A cysteine on a β-strand of the target, an antibiotic biosynthesis monooxygenase from Sphingopyxis, offers its backbone to a nanobody's CDR3 loop. Beside it runs a helix that mixes charged and nonpolar side chains.

Target sequence: MILITGHVILTPEHRERMIALGAEHSARSRGEPGCLAHHCHIDAVPRQARDGSAYECLTFVEEWESVDAVRAHFALPAARAFVADMRALSPQPPAIRIYAAEDMTAKLMG

Starting nanobody: EVQLVESGGGLVQPGGSLRLSCAASGFTFSRAIFGWFRQAPGQEREFVALILRSADKTDYEDSAKGRFTISRDNAKNTVYLQMNSLKPEDTGVYFCAAFRISSRTGLASAYWGQGTQVTVSS

Backbone model:
């Protein structure tokens, strides 16, 4: 299983547009082969910039069956367009981390 | 239950015009963001236009600028897409979308209509 976490910084100017695009991206991604989960949220607690000012992020949490499913997802024109839109609308590129993950629920809660 | 129902699609010659409508129900219309997306055969659904809660705040994909106008009528709970100077590449199924954020959880959600066919051919 592959776990992906990501976020993109929202700006006041583009906040509603970025939310709409993120929601569309997440809804479309959930229908892709090998997507186990894909969710888009606004941070519950604003983040702090280096200068102490507050800002918001769109946060994504994704679960995928395999590396191949993730590679296919990243290759889709619509997914590439979403990343391009986020780069254009946010002051920084999307921040993403990708993990090979094992479900430990039964072993640890068991 | 959220429902979005598109209408106004049809067959039109290049250079012609169509006006799409999207009737919305099941939520507070004035608080939602709306968009139009289109899907050509064998292609992924693509962004066309967006209208924010403020009706004068709109956005368009590059090829639609100057030709298409998105608008909303809060009294009729309806979103419109006026399409002028239509081209064959505008052919596809046009979907209305509504976007909401849960104030409780922050979850961003998209709701879709069933689509209306637009065909531009000579």
């Amino acid at each position: 299983m592959i776990l992906i976490t990501g976020h993109v910084i929202l700006t006041p100017e583009h906040r509603e547009r970025m939310i709409a695009l993120g929601a569309e991206h997440s809804a479309r991604s959930r229908g892709e082969p090998g997507c186990l989960a894909h969710h888009c949220h606004i941070d519950a607690v604003p983040r702090q910039a280096r200068d102490g000012s507050a800002y918001e992020c769109l946060t994504f949490v994704e679960e995928w069956e395999s590396v191949d499913a993730v590679r296919a997802h990243f290759a889709l024109p619509a997914a590439r367009a979403f990343v391009a839109d986020m780069r254009a609308l946010s002051p920084q590129p999307p921040a993403i981390r990708i993990y090979a993950a094992e479900d430990m629920t039964a072993k640890l809660m068991g | 239950e959220v429902q979005l129902v598109e209408s106004g699609g049809g067959l039109v010659q290049p250079g012609g015009s169509l006006r799409l409508s999207c009737a919305a129900s099941g939520f507070t219309f004035s608080r939602a963001i709306f968009g139009w997306f289109r899907q050509a055969p064998g292609q992924e659904r693509e962004f066309v236009a967006l209208i924010l809660r403020s009706a004068d705040k709109t956005d368009y994909e590059d090829s639609a600028k100057g030709r298409f106008t998105i608008s909303r009528d809060n009294a009729k709970n309806t979103v419109y897409l006026q399409m002028n100077s239509l081209k064959p590449e505008d052919t596809g199924v046009y979907f209305c979308a509504a976007f909401r954020i849960s104030s409780r959880t922050g979850l961003a959600s998209a709701y879709w209509g069933q689509g209306t066919q637009v065909t531009v051919s000579s």

Every structure and change in binding described here is computed, not measured. Numbering is sequential along each chain and follows no antibody scheme.

Initially, CDR3 makes backbone hydrogen bonds to target Cys40 and Ile42. Along the target's helix, CDR2 meets Glu16 and Arg17, while framework aromatics cover Glu24. Each step makes one mutation in the incumbent, the best nanobody so far, and is judged against it.

What does L52G do in CDR2, where Leu52 rests against target Glu16?

Prediction: The variant is predicted to bind better and becomes the incumbent. Gly52 only grazes Glu16. Binder Ile33 reaches target Ile19, binder Arg53 nears the like-charged target Arg15, and binder Leu107 leaves target His41. Removing bulk may let CDR2 settle differently against the helix.

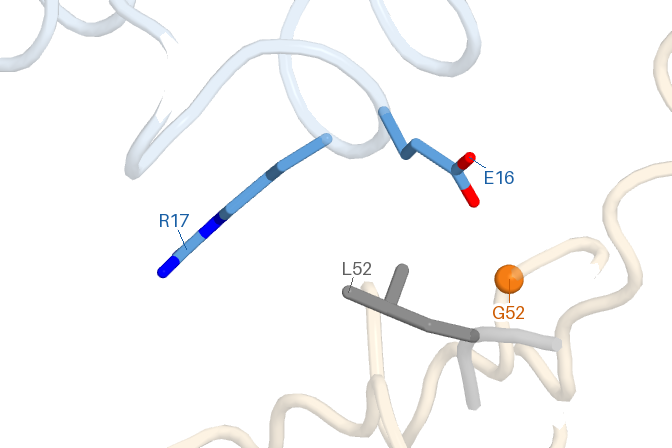
L52G beside target Glu16 and Arg17, with the old side chain gray, the new orange and target residues blue. In every panel, a dashed line is a polar contact in that particular model; the description keeps to bonds found in a majority of the models.

CDR3's Gly106 shares a backbone hydrogen bond with target Ile42. How does G106I fare?

Prediction: The predicted effect is strongly negative, and no reliable binding arrangement emerges. A β-branched side chain may hinder the backbone geometry needed here.

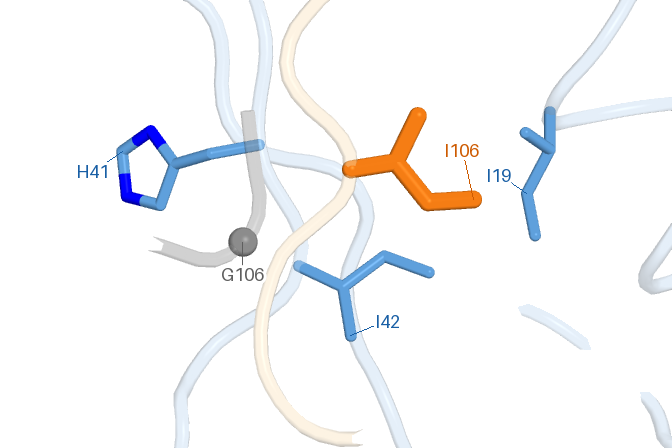
G106I overlaid on the earlier pose, with target Ile19, His41 and Ile42.

What follows when I101F enlarges a CDR3 residue lying against target Ile19 and Ile42?

Prediction: The mutation is predicted to diminish binding. Phe101 retains only Ile42, and binder Arg53 loses its backbone hydrogen bond to target Glu16. The ring is probably too bulky for this nonpolar patch.

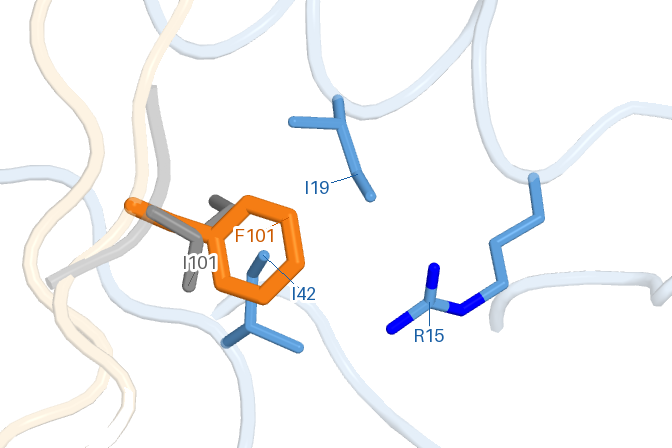
I101F with target Arg15, Ile19 and Ile42.

Ala110 in CDR3 contacts target Ala23. What is the effect of A110M?

Prediction: Predicted binding is about the same, so the incumbent stays. Methionine extends across target Ala23, Glu24 and Ala27, but binder Arg53 loses its salt bridge to target Glu16, perhaps offsetting the gain.

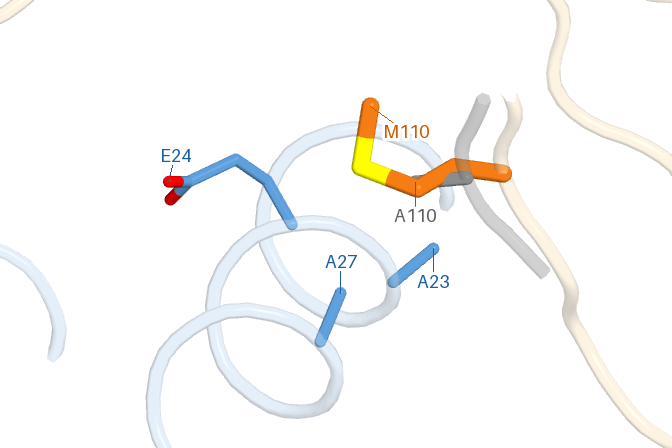
A110M with target Ala23, Glu24 and Ala27.

What does T105W do where CDR3's Thr105 only brushes target His41 and Ile42?

Prediction: This variant is predicted to bind worse. Tryptophan merely skims His41, and binder Arg53's backbone hydrogen bond to target Glu16 disappears. The large ring may disturb the loop without finding a surface to cover.

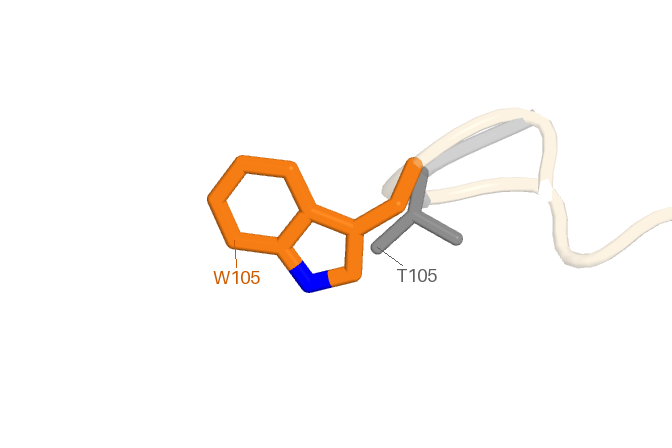
T105W, with no target residue close enough to draw.

CDR3's Leu107 leans on target His39. How does L107N compare?

Prediction: The predicted effect is negative. Asparagine gives up His39 and hardly reaches target Cys40 and His41, suggesting that this small polar side chain cannot replace leucine's hold on the histidine.

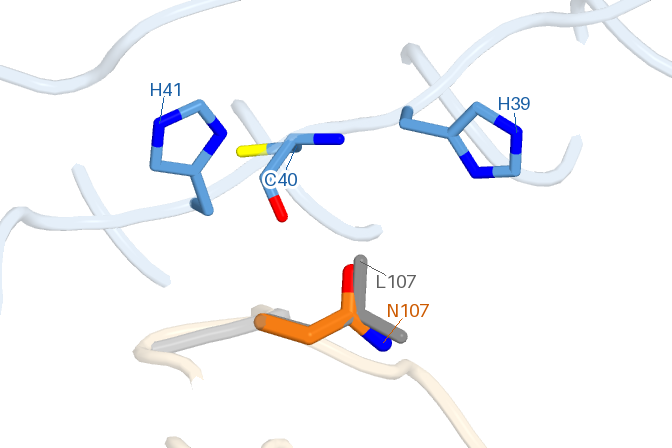
L107N with target His39, Cys40 and His41.

Arg53 in CDR2 makes a salt bridge and a backbone hydrogen bond to target Glu16, close to target Arg15. What happens when R53D reverses its charge?

Prediction: The predicted effect is neutral. Asp53 has no lasting target contact, but binder Lys57 forms a salt bridge with Glu16, which may compensate. Arginine stays.

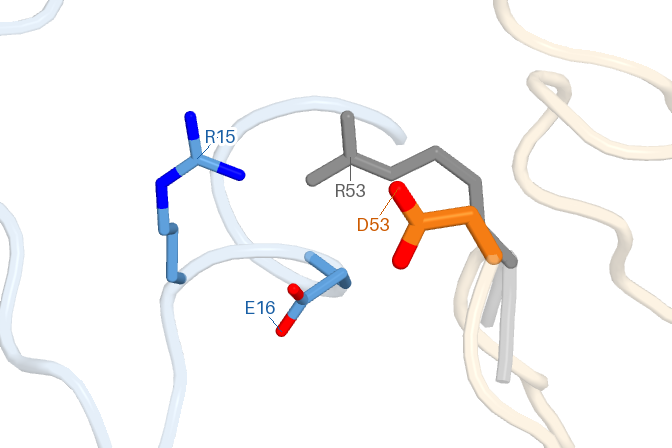
R53D with target Arg15 and Glu16.

What comes of S109V, at a CDR3 serine that lightly touches target Ala23?

Prediction: Valine is predicted to diminish binding. It touches Ala23 just as lightly, while binder Leu107 shifts from target His39 to His41. That shift also accompanies the neutral A110M, so the contacts offer no clear explanation.

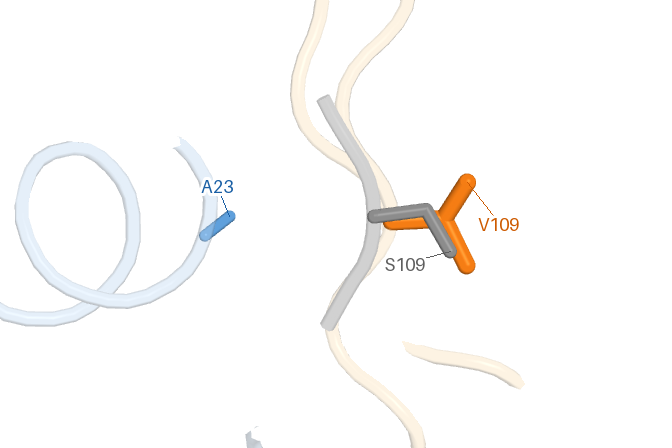
S109V with target Ala23.

CDR3's Phe99 covers target Ala20. What does F99D do?

Prediction: The variant is predicted to bind far worse, and the complex cannot be modelled with confidence. Aspartate likely removes nonpolar packing while bringing negative charge near target Glu24.

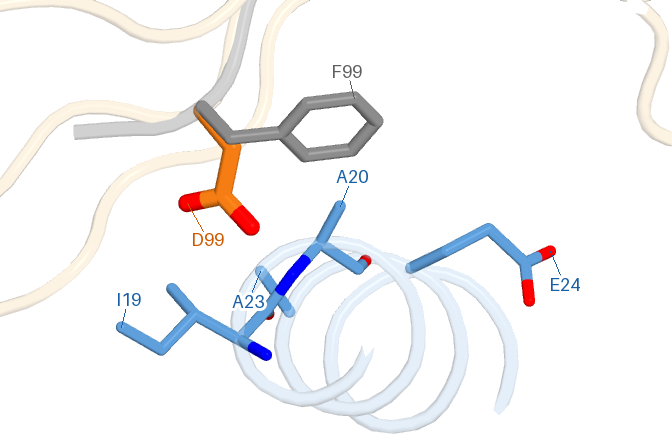
F99D overlaid on the earlier pose, with target Ile19, Ala20, Ala23 and Glu24.

Asp59 in CDR2 lies against target Arg17 and forms a salt bridge with it. How does D59P fare?

Prediction: This step is predicted to diminish binding sharply, leaving the nanobody's placement uncertain. Proline cannot pair with arginine's charge and may also distort the binder's backbone.

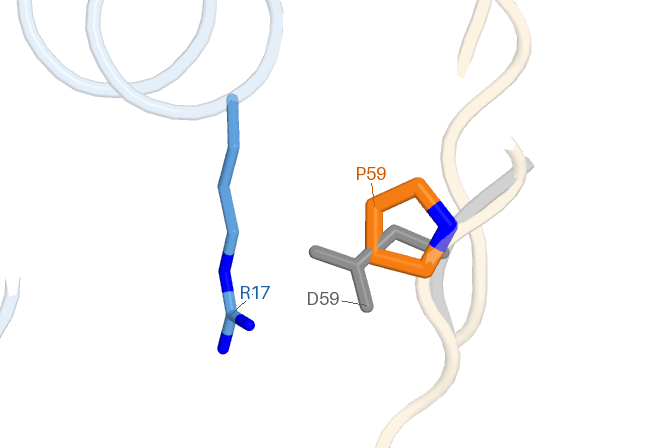
D59P overlaid on the earlier pose, with target Arg17.

CDR3's Ala108 sits against target Cys40, their backbones hydrogen-bonded. What follows from A108V?

Prediction: The mutation is predicted to boost binding and joins the incumbent. Valine keeps both Cys40 interactions and adds target Ile19 and Ala23. It probably fills nonpolar space between strand and helix. Meanwhile, binder Ile33 leaves Ile19, and binder Arg53 moves away from target Arg15 and loses its backbone bond to target Glu16.

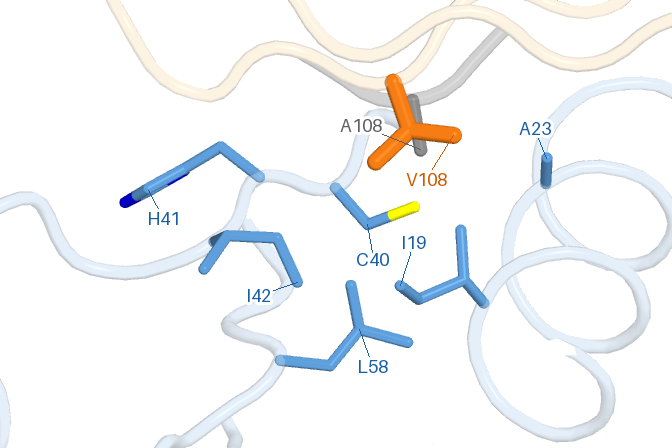
A108V with target Ile19, Ala23, Cys40, His41, Ile42 and Leu58.

What happens when L107E puts a charge where CDR3's leucine meets target His39?

Prediction: Little change in binding is predicted, and leucine stays. Glutamate hydrogen-bonds to His39 and lies against target His41, apparently a fair exchange for leucine's packing.

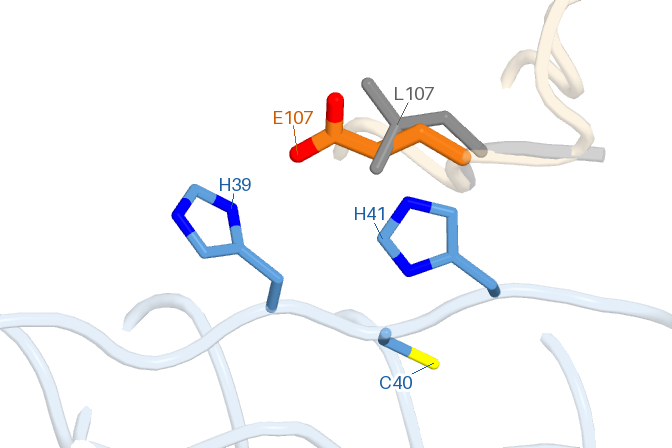
L107E with target His39, Cys40 and His41.

Leu50 in CDR2 presses against target Glu16 and Arg17. What does moving its branch point with L50I do?

Prediction: The predicted effect is positive, making this the new incumbent. Isoleucine keeps both partners, binder Phe37 gains target Ala20, and binder Ile101 loses target Ile19. The nanobody may sit better on the helix, though the contacts do not settle the cause.

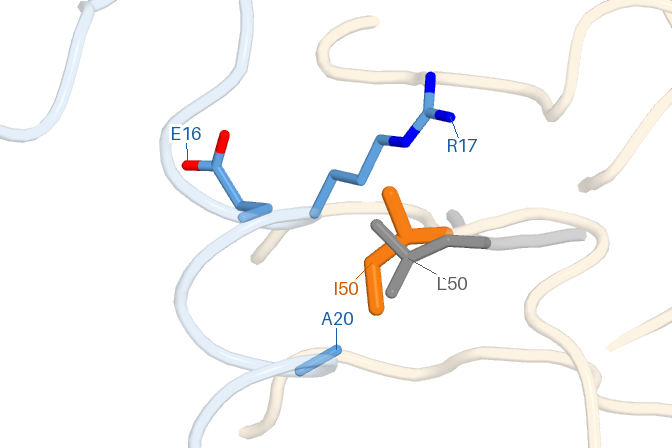
L50I with target Glu16, Arg17 and Ala20.

CDR3's Ile101 now rests on target Ile42. How does trimming it with I101V compare?

Prediction: The variant is predicted to bind about equally well and is not adopted. Valine contacts both Ile19 and Ile42 of the target, so a smaller branched side chain seems sufficient.

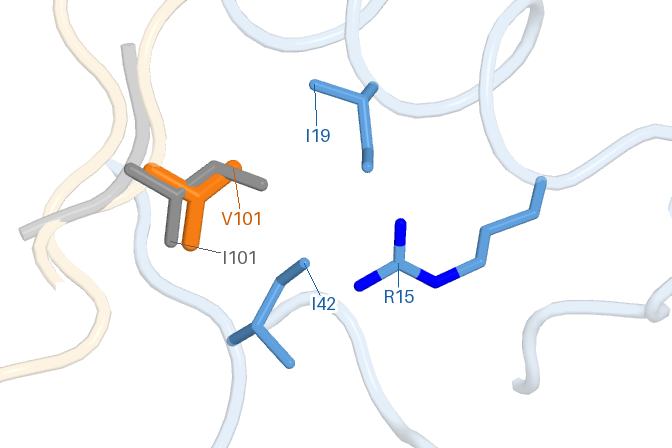
I101V with target Arg15, Ile19 and Ile42.

What does G106D do at the CDR3 glycine whose backbone pairs with target Ile42?

Prediction: Aspartate is predicted to diminish binding. The backbone bond survives, and binder Asp106 and Val108 both gain packing against Ile42. Placing a charge beside this nonpolar residue may cost more than the packing returns.

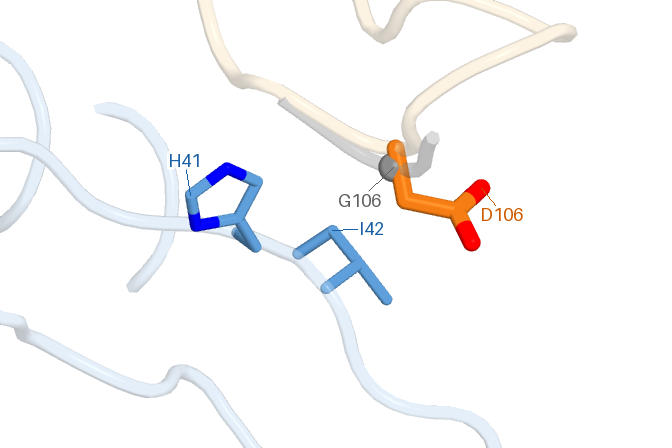
G106D with target His41 and Ile42.

And what of G106N, which puts an amide at that same backbone link to target Ile42?

Prediction: The predicted effect is neutral, so glycine remains. Asparagine keeps the link, adds another hydrogen bond to Ile42's backbone and nestles against that residue. Framework losses may cancel these gains: binder Phe37 leaves target Ala20 and Glu24, and binder Phe47 leaves target Leu21.

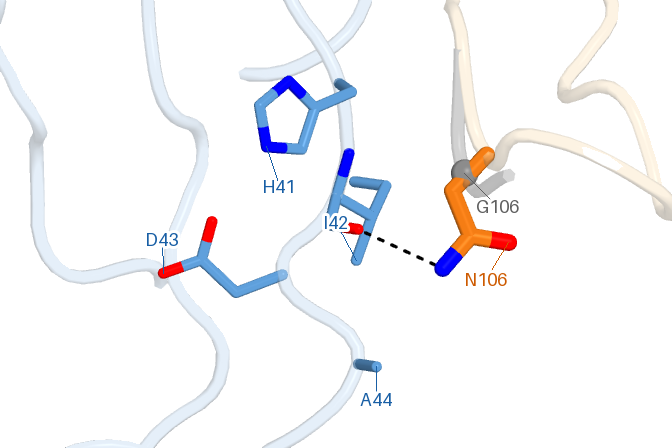
G106N with target His41, Ile42, Asp43 and Ala44.

CDR3's Ala110 now only grazes target Ala23. What follows from A110Y?

Prediction: The nanobody is predicted to bind worse. Tyrosine covers target Ala23 and Ala27, but binder Phe37 loses target Ala20 and Glu24, and binder Arg45 loses its salt bridge to Glu24. The rigid ring may push the framework off the helix.

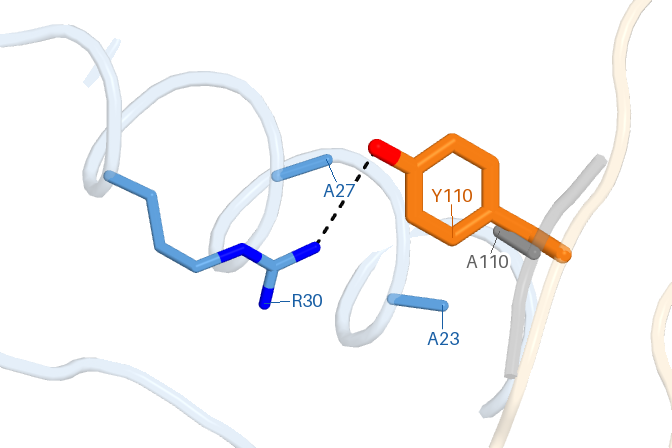
A110Y with target Ala23, Ala27 and Arg30.

How does L107W fare, placing an aromatic ring where CDR3's leucine contacts target His39?

Prediction: Predicted binding is essentially unchanged, and the incumbent stands. Tryptophan also rests on His39, and its extra surface apparently finds no further partner.

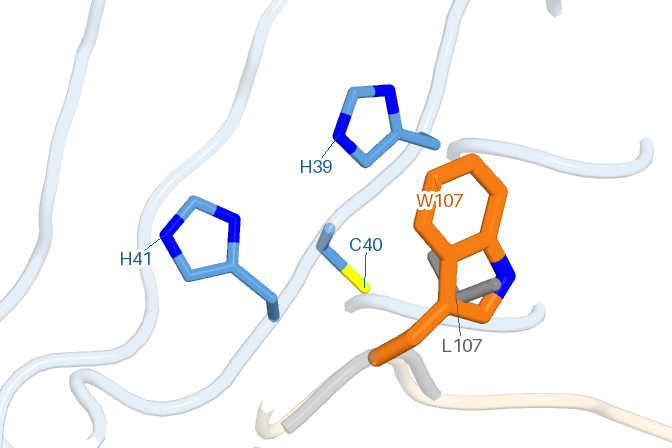
L107W with target His39, Cys40 and His41.

The best design overall carries L50I, L52G and A108V. It has a confidently modelled interface and is predicted to bind far better than the starting nanobody.

Final sequence: EVQLVESGGGLVQPGGSLRLSCAASGFTFSRAIFGWFRQAPGQEREFVAIIGRSADKTDYEDSAKGRFTISRDNAKNTVYLQMNSLKPEDTGVYFCAAFRISSRTGLVSAYWGQGTQVTVSS

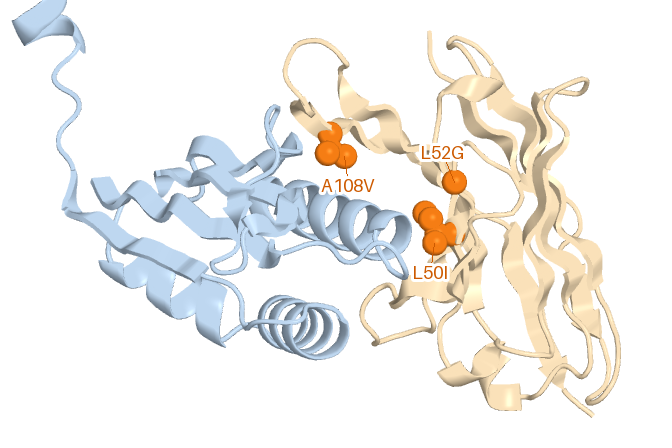
The final complex, with the target pale blue, the binder pale orange, and L50I, L52G and A108V as orange spheres.

Along the target's strand, the predictions favor backbone pairing from binder Gly106 and Val108 to target Ile42 and Cys40. Compact branched side chains suit the adjoining nonpolar patch: valine at binder position 108, and isoleucine or valine at 101. Position 107 accepts leucine, glutamate or tryptophan, all of which engage target His39.

Along the helix, they favor binder Phe99 over target Ala20 and Ala23, binder Asp59 paired with target Arg17, and isoleucine at 50 with glycine at 52 near target Glu16. In the final model, binder Lys57 forms a salt bridge with Glu16, while framework Phe37, Arg45 and Trp112 gather around target Glu24.

The predictions argue most strongly against isoleucine at binder position 106, aspartate at 99 and proline at 59. They also disfavor aspartate at 106, asparagine at 107, valine at 109 and the large aromatics tried at 101, 105 and 110. Extra local contact is no guarantee of better predicted binding, especially when the framework loses its hold on the helix.